# Tuning a nanobody against a DUF3006 protein

The target is a DUF3006 domain-containing protein from Bacillaceae, possibly a single domain of it.

Target sequence: MCANKYVVDRFDDFFVVLFEKDNKANKLVILKDKFTINAKVGDLLEIHFNKEKSGYDFIALKEETDDAKQRLLDLIEGMKMHKN

The binder is a 118-residue nanobody, numbered sequentially along its chain.

Starting sequence: QVKLEESGGGLVQAGGSLRLSCAASGSPIRDYEVGWFRQAPGKEREFVADIIGPRDSTYYADSVKGRFTIYRDNYKNTVYLQMNSLKPEDTAVYYCNAVKVGERPNYWGQGTQVTVSS

Folding the sequences together gives this model.
Amino acid sequence: MCANKYVVDRFDDFFVVLFEKDNKANKLVILKDKFTINAKVGDLLEIHFNKEKSGYDFIALKEETDDAKQRLLDLIEGMKMHKN
Amino acid sequence: QVKLEESGGGLVQAGGSLRLSCAASGSPIRDYEVGWFRQAPGKEREFVADIIGPRDSTYYADSVKGRFTIYRDNYKNTVYLQMNSLKPEDTAVYYCNAVKVGERPNYWGQGTQVTVSS
Repeated sequence: MCANKYVVDRFDDFFVVLFEKDNKANKLVILKDKFTINAKVGDLLEIHFNKEKSGYDFIALKEETDDAKQRLLDLIEGMKMHKN
Repeated sequence: QVKLEESGGGLVQAGGSLRLSCAASGSPIRDYEVGWFRQAPGKEREFVADIIGPRDSTYYADSVKGRFTIYRDNYKNTVYLQMNSLKPEDTAVYYCNAVKVGERPNYWGQGTQVTVSS
């Protein structure tokens, strides 16, 4: 299993856009119908390709402590590089 | 797969304008979610703008919003970045990026230098 960590950057009418946590230039654009996890902008996810679903398995990394979560969210917000 | 070539960079005075082109070959640009990134010397590559989906929804970094416009011309198989009101801090190599919806591989051009003098 290859663990790739992504931060949710935004949702639009049809898509979710994510950036890779450790390589901010790598982008993943997913149809909303394939984004089967209940996640919000700024959330840190592990995403794995799953041929059975024609896409992805998602693992939310929300089980960190409140302090660790807040520090991570502050870092992730800086990595989005744009806010509407 | 898709091959990207940036052009249109150069030297310009602050307050000036440039239009960058990202010309695609090997595949139709309409099949890709396309964006621009830039990298100044000694800094990490940063997001500038992208154009997403069949309705060409556009998104911009806060530092360029209102000054830069990204748009697509599928007939010319090219994505453009119109850069107005340029500032010295916009000086960087600008890279075009493309990815298909649902796919991981990101494709990059070789970059075009933009230098803004005060």

The target's site spans strand residues, including Arg10, Phe15, Lys27, Val29 and Tyr56, and loop residues, including Asp12, Asp13, Ala25 and Asn26. All structures and outcomes here are computed, and none is measured.

Each step alters the current lead, the best design so far.

## 1. Ile52→Asp

How would you describe the impact of Ile52→Asp, in CDR2, on binding?

Result: Strongly negative, most likely. Ile52 rests against the target's Phe15, whereas the aspartate variant has no reliable pose. Burying a charge beside an aromatic ring is probably costly.

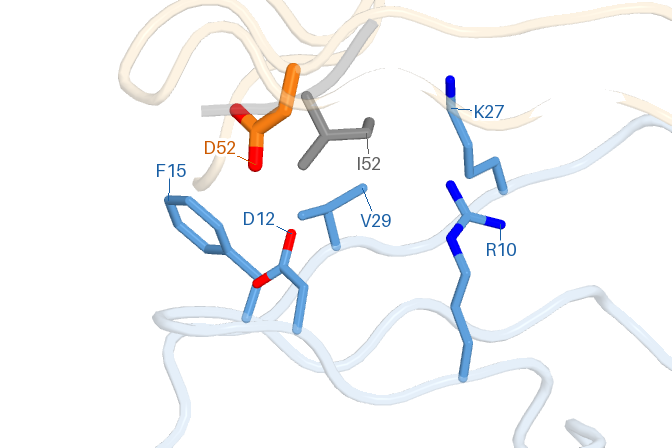
Ile52→Asp laid onto the earlier pose near the target's Phe15, with the old side chain gray, the new one orange and target residues blue. Here and below, any dashes link polar atoms that lie close in one sampled model; a bond that most other predictions lack is treated as absent in the text.

## 2. Gly102→Arg

Would Gly102→Arg, in CDR3, leave the nanobody binding any differently from the current lead?

Result: Yes, far more weakly, by prediction. Gly102's backbone hydrogen-bonds to the target's Val29 backbone and to its Tyr56. With arginine, no dependable pose emerges, perhaps because a long, positive side chain sits badly near the target's Lys34.

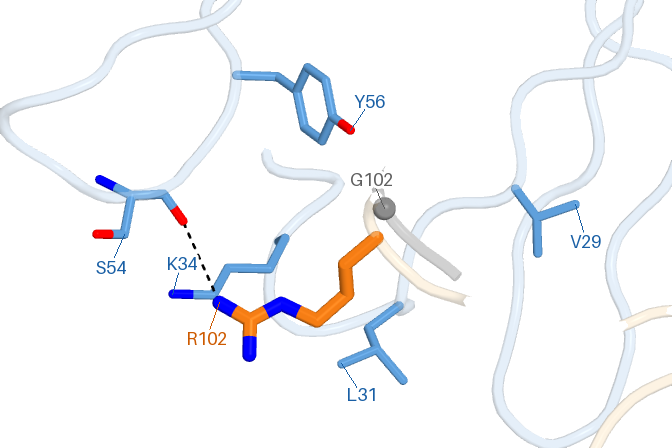
Gly102→Arg with the target's Val29, Lys34 and Tyr56.

## 3. Ile52→Leu

Would Ile52→Leu strengthen the nanobody's grip?

Result: Yes, it strengthens predicted binding and becomes the current lead. Both side chains meet the target's Phe15, so the contacts alone do not explain the gain. Leucine's different branching may fit the ring better.

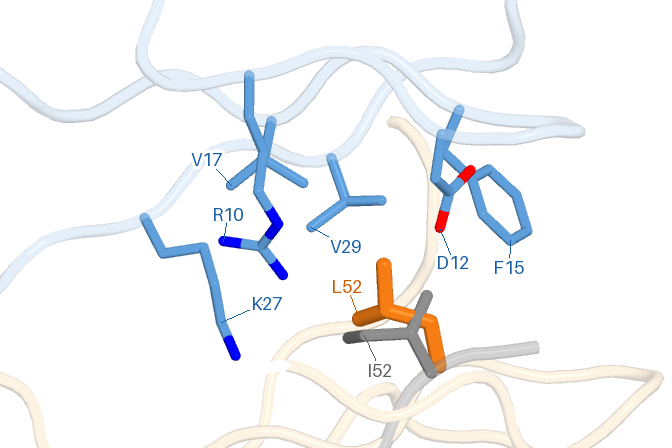
Ile52→Leu with the target's Phe15, Val17 and Val29.

## 4. Asn106→His

What impact would Asn106→His, in CDR3, have on binding?

Result: Strongly negative, most likely. Asn106 lies against the target's Asn26 and hydrogen-bonds to its Lys27 backbone. The histidine variant cannot be placed with confidence; a rigid ring may be unable to reproduce the amide's geometry.

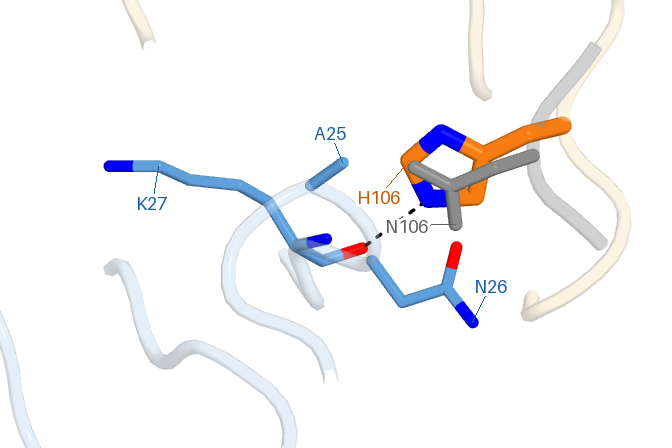
Asn106→His with the target's Ala25, Asn26 and Lys27.

## 5. Asp50→Gly and Leu52→Asn

Would Asp50→Gly and Leu52→Asn, both in CDR2, change how the nanobody binds?

Result: Yes, it is predicted to bind far more weakly. Asp50 forms salt bridges with the target's Arg10 and Lys27, while Leu52 covers its Phe15. The variant, stripped of both the charge and the hydrophobic side chain, has no trustworthy pose. Either loss could be responsible.

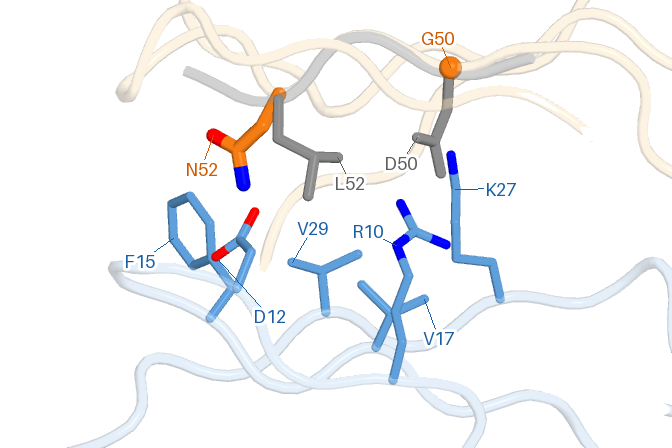
Asp50→Gly and Leu52→Asn laid onto the earlier pose, with the target's Arg10, Phe15 and Lys27.

## 6. Val101→Tyr and Arg104→Ile

Would Val101→Tyr and Arg104→Ile, in CDR3, tighten the grip?

Result: No, predicted binding stays roughly where it was, and the current lead stands. Tyr101 keeps valine's contacts with the target's Phe15 and Val29, and Ile104 takes arginine's place against its Phe49. The binder's Glu33 also gains a salt bridge to the target's Lys27, without evident net benefit.

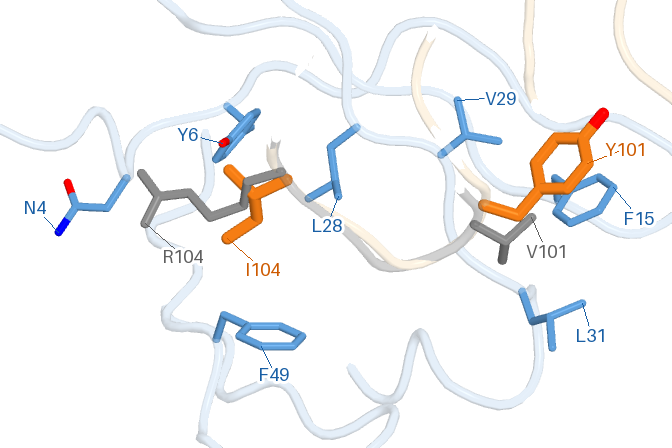
Val101→Tyr and Arg104→Ile with the target's Phe15, Val29 and Phe49.

## 7. Asn106→Tyr

How would you describe the impact of Asn106→Tyr?

Result: Strongly negative, most likely. The lead's asparagine engages the target's Asn26 and Lys27 backbone, but tyrosine yields no credible pose. Together with histidine, this suggests that rings fit poorly here.

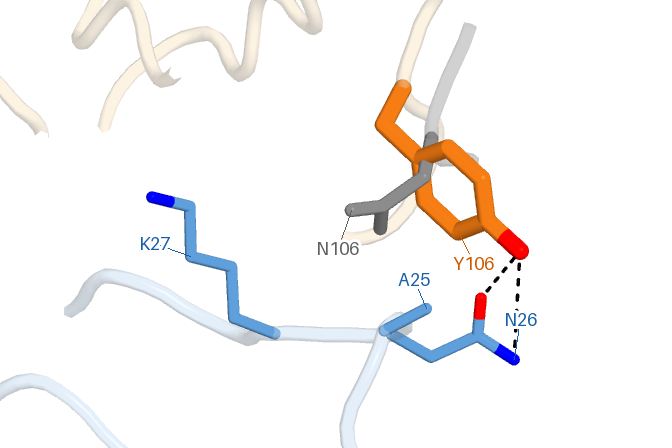
Asn106→Tyr with the target's Ala25, Asn26 and Lys27.

## 8. Arg55→Ser

Would Arg55→Ser, in CDR2, leave binding any different?

Result: Yes, weaker in the prediction. Arg55 leans on the target's Phe14. With serine the pose shifts: Ser55 hydrogen-bonds to the target's Asp12 and touches its Phe15, and the binder's Ser57 meets that same aspartate. These contacts apparently cannot replace a long, positive side chain beside an acidic loop.

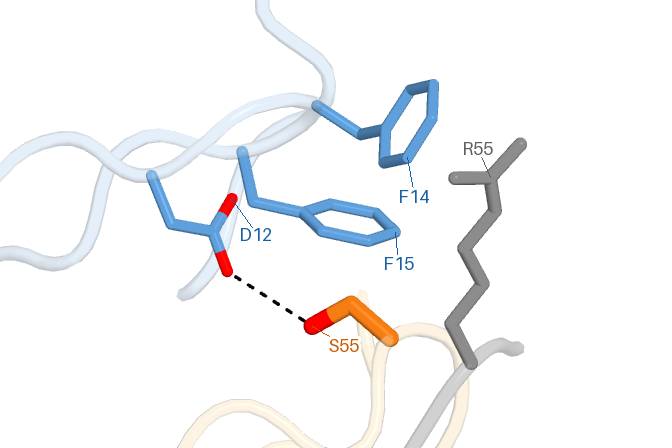
Arg55→Ser with the target's Asp12, Phe14 and Phe15.

## 9. Glu33→Leu

Would Glu33→Leu, in CDR1, strengthen the grip?

Result: Yes, modelled binding strengthens, and this becomes the current lead. Glu33 touches the target's Val29; leucine touches both that valine and its Lys27. The binder's Leu52 now reaches the valine too. Replacing a charge with hydrocarbon plausibly consolidates a hydrophobic patch.

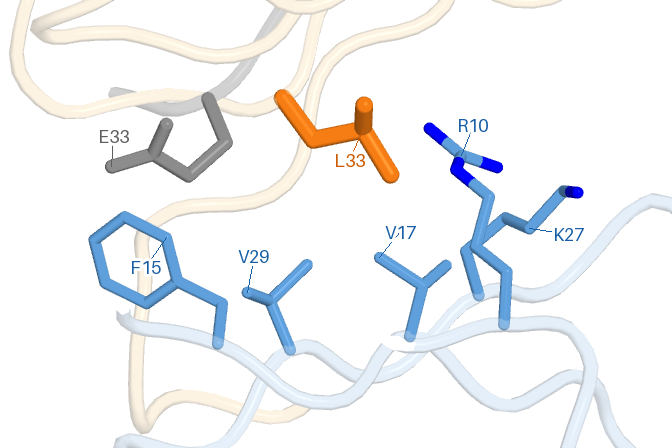
Glu33→Leu with the target's Phe15, Lys27 and Val29.

## 10. Asp50→Ala

What impact would Asp50→Ala have?

Result: Strongly negative, most likely. Alanine cannot make aspartate's salt bridges to the target's Arg10 and Lys27, and no reliable pose remains. Unlike step 5, this isolates position 50 and points to its charge as an anchor.

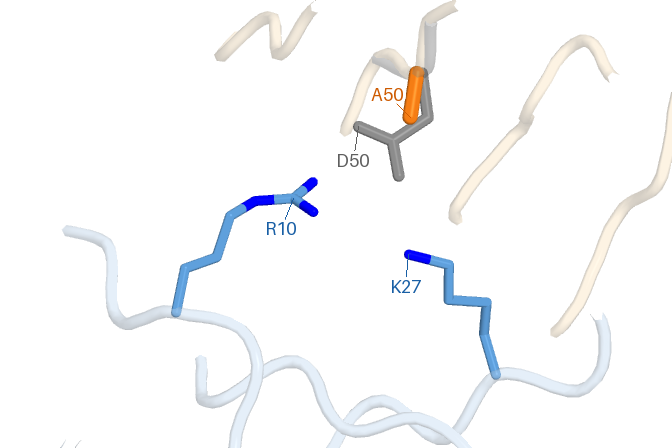
Asp50→Ala laid onto the earlier pose, with the target's Arg10 and Lys27.

## 11. Asn97→Tyr and Arg104→Gly

Would Asn97→Tyr and Arg104→Gly, in CDR3, make the nanobody bind differently?

Result: Yes, more weakly, as computed. Asn97 only grazes the target's Ala25, while Tyr97 presses against its Lys27. The binder's framework residues Phe37 and Phe47 also reach that lysine, and Phe37 meets the target's Lys24. Gly104, however, gives up arginine's contact with the target's Phe49. That loss may outweigh the additions, though neither substitution is tested alone.

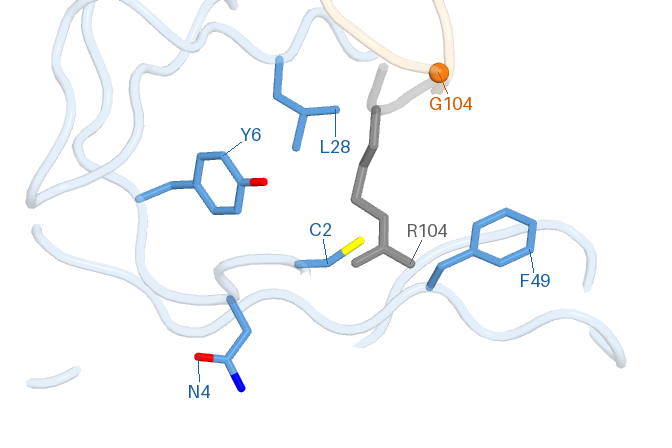
Arg104→Gly with the target's Tyr6, Leu28 and Phe49.

## 12. Leu52→Ile and Glu103→Ser

Would Leu52→Ile with Glu103→Ser, in CDR3, improve the grip?

Result: No, predicted binding hardly moves, and the current lead stays. Ile52 retains leucine's contacts with the target's Phe15 and Val29, and residue 103 just brushes the target's Leu28 either way. Leucine's earlier advantage may depend on its surroundings or be masked by the second substitution.

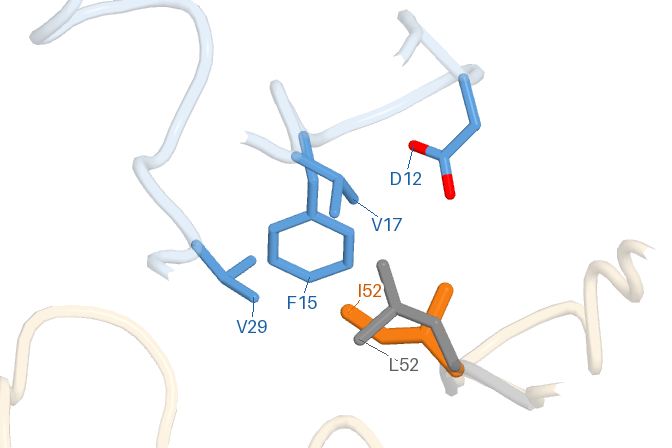
Leu52→Ile with the target's Phe15, Val17 and Val29.

## 13. Gly53→Ile

How would you describe the impact of Gly53→Ile, in CDR2?

Result: Negligible, most likely, so it is not kept. Gly53 skims the target's Phe15, while isoleucine finds no lasting partner. The binder's Arg55 gains contact with that phenylalanine, but its Leu52 loses the target's Val29, possibly an even trade.

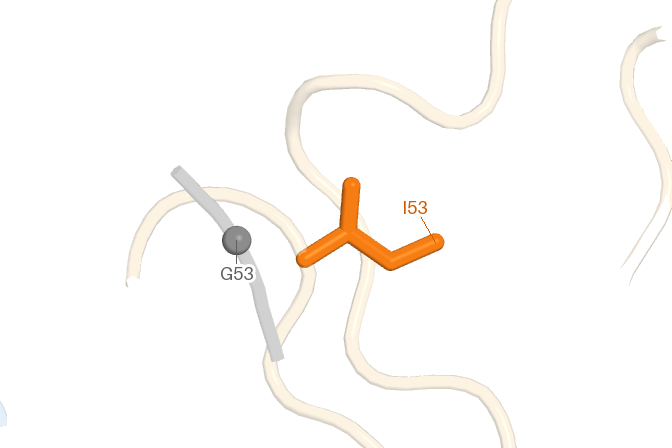
Gly53→Ile, with the old binder laid onto the new pose and no target residue close enough to draw.

## 14. Asp56→Gly and Ser57→Asn

Would Asp56→Gly and Ser57→Asn, in CDR2, leave the nanobody binding any differently?

Result: Yes, more strongly by prediction, making this the current lead. Ser57 rests against the target's Asp12, whereas Asn57 hydrogen-bonds to its Asp13. Position 56 has no steady contact before or after, but losing its negative charge may ease repulsion from this acidic loop. Either substitution, or both, could account for the gain.

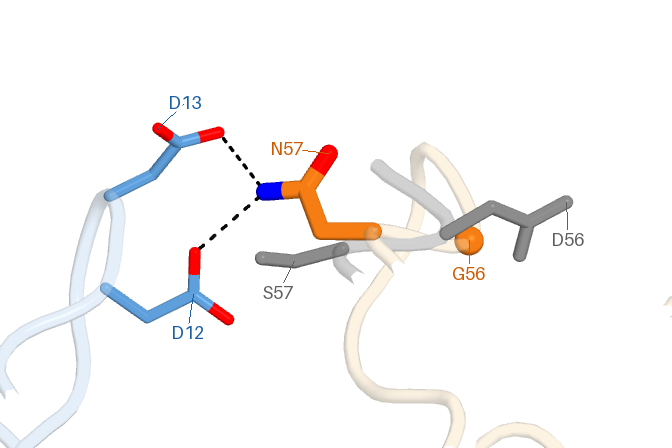
Asp56→Gly and Ser57→Asn with the target's Asp12 and Asp13.

## 15. Gly102→Asp and Asn106→Gln

Would Gly102→Asp and Asn106→Gln strengthen the grip?

Result: No, computed binding stays about level, and neither is carried forward. Asp102 keeps the backbone bond to the target's Val29, hydrogen-bonds to its Tyr56 and Leu31 backbone, and forms a salt bridge with its Lys34. The binder's Val101 also reaches that leucine. Gln106 preserves asparagine's contacts with the target's Asn26 and Lys27.

Position 102 can therefore carry a side chain, and arginine's trouble in step 2 was probably its charge or length.

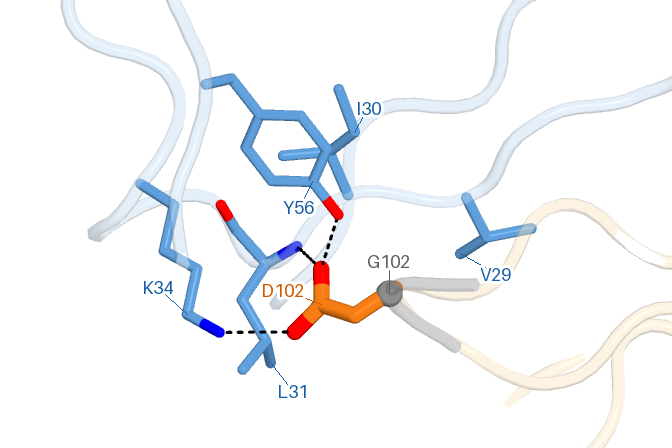
Gly102→Asp with the target's Val29, Leu31, Lys34 and Tyr56.

## 16. Arg104→Phe

What impact would Arg104→Phe have on binding?

Result: Negligible, most likely, leaving the current lead in place. Arginine contacts the target's Phe49, and phenylalanine adds its Tyr6, Leu28 and Tyr56. The contacts do not explain why this broader hydrophobic footprint brings no gain.

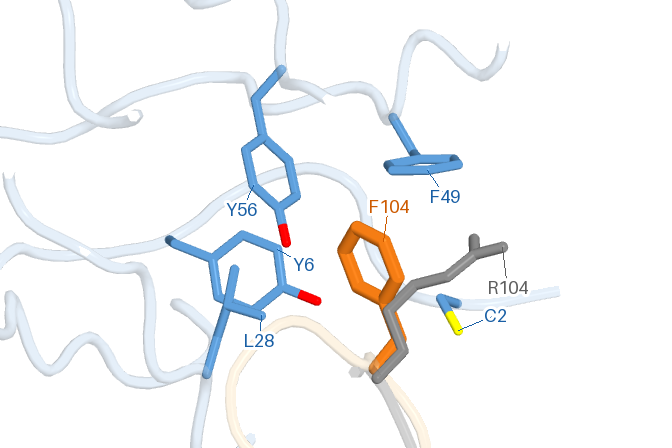
Arg104→Phe with the target's Tyr6, Leu28, Phe49 and Tyr56.

## 17. Asp50→Trp

Would Asp50→Trp leave the nanobody binding any differently from the current lead?

Result: Yes, far more weakly, in the prediction. Tryptophan lies against the target's Asp9, Val17 and Lys27, but the salt bridges to its Arg10 and Lys27 are gone. Bulk seems unable to stand in for charge.

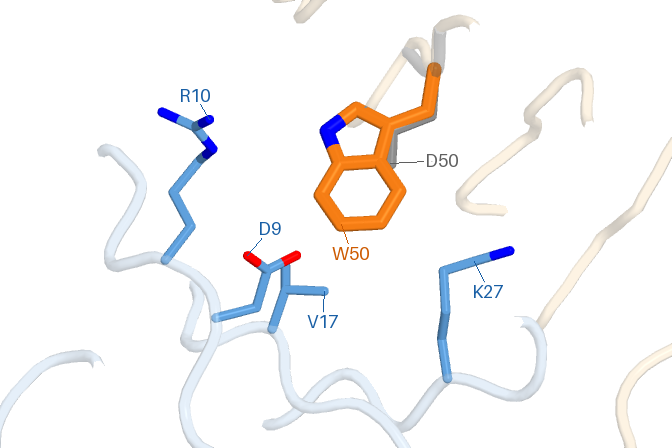
Asp50→Trp with the target's Asp9, Arg10, Val17 and Lys27.

## The final design

The overall best comes from step 14 and carries Glu33→Leu, Ile52→Leu, Asp56→Gly and Ser57→Asn. It is predicted to bind far better than the start, with moderate confidence in the modelled interface.

Final sequence: QVKLEESGGGLVQAGGSLRLSCAASGSPIRDYLVGWFRQAPGKEREFVADILGPRGNTYYADSVKGRFTIYRDNYKNTVYLQMNSLKPEDTAVYYCNAVKVGERPNYWGQGTQVTVSS

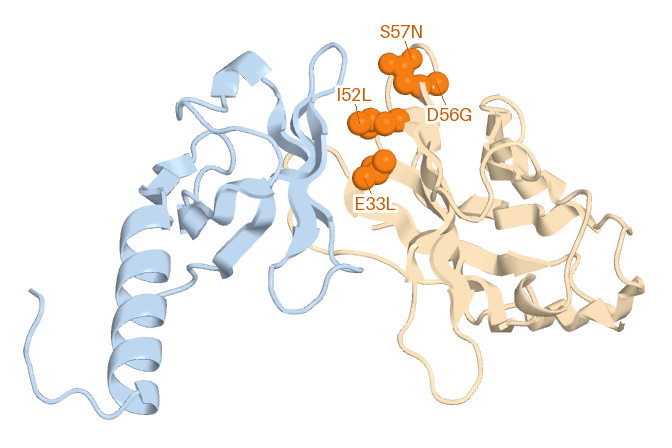
The final complex, with the target pale blue, the binder pale orange and side chains that differ from the start as orange spheres.

## What this target wants

The predictions favor aspartate at binder position 50, bridging the target's Arg10 and Lys27, and hydrophobic side chains at 33, 52 and 101 over its Phe15 and Val29. Facing the target's acidic loop, they favor Arg55 and the pair Gly56 and Asn57.

In CDR3, they favor a backbone at 102 that bonds to the target's Val29, an amide at 106 that reaches its Lys27 backbone, and probably a substantial side chain at 104 against its Phe49.

They argue against losing the charge at binder position 50, and against aspartate at 52, serine at 55, arginine at 102 and rings at 106. Extra contacts alone do not reliably improve predicted binding.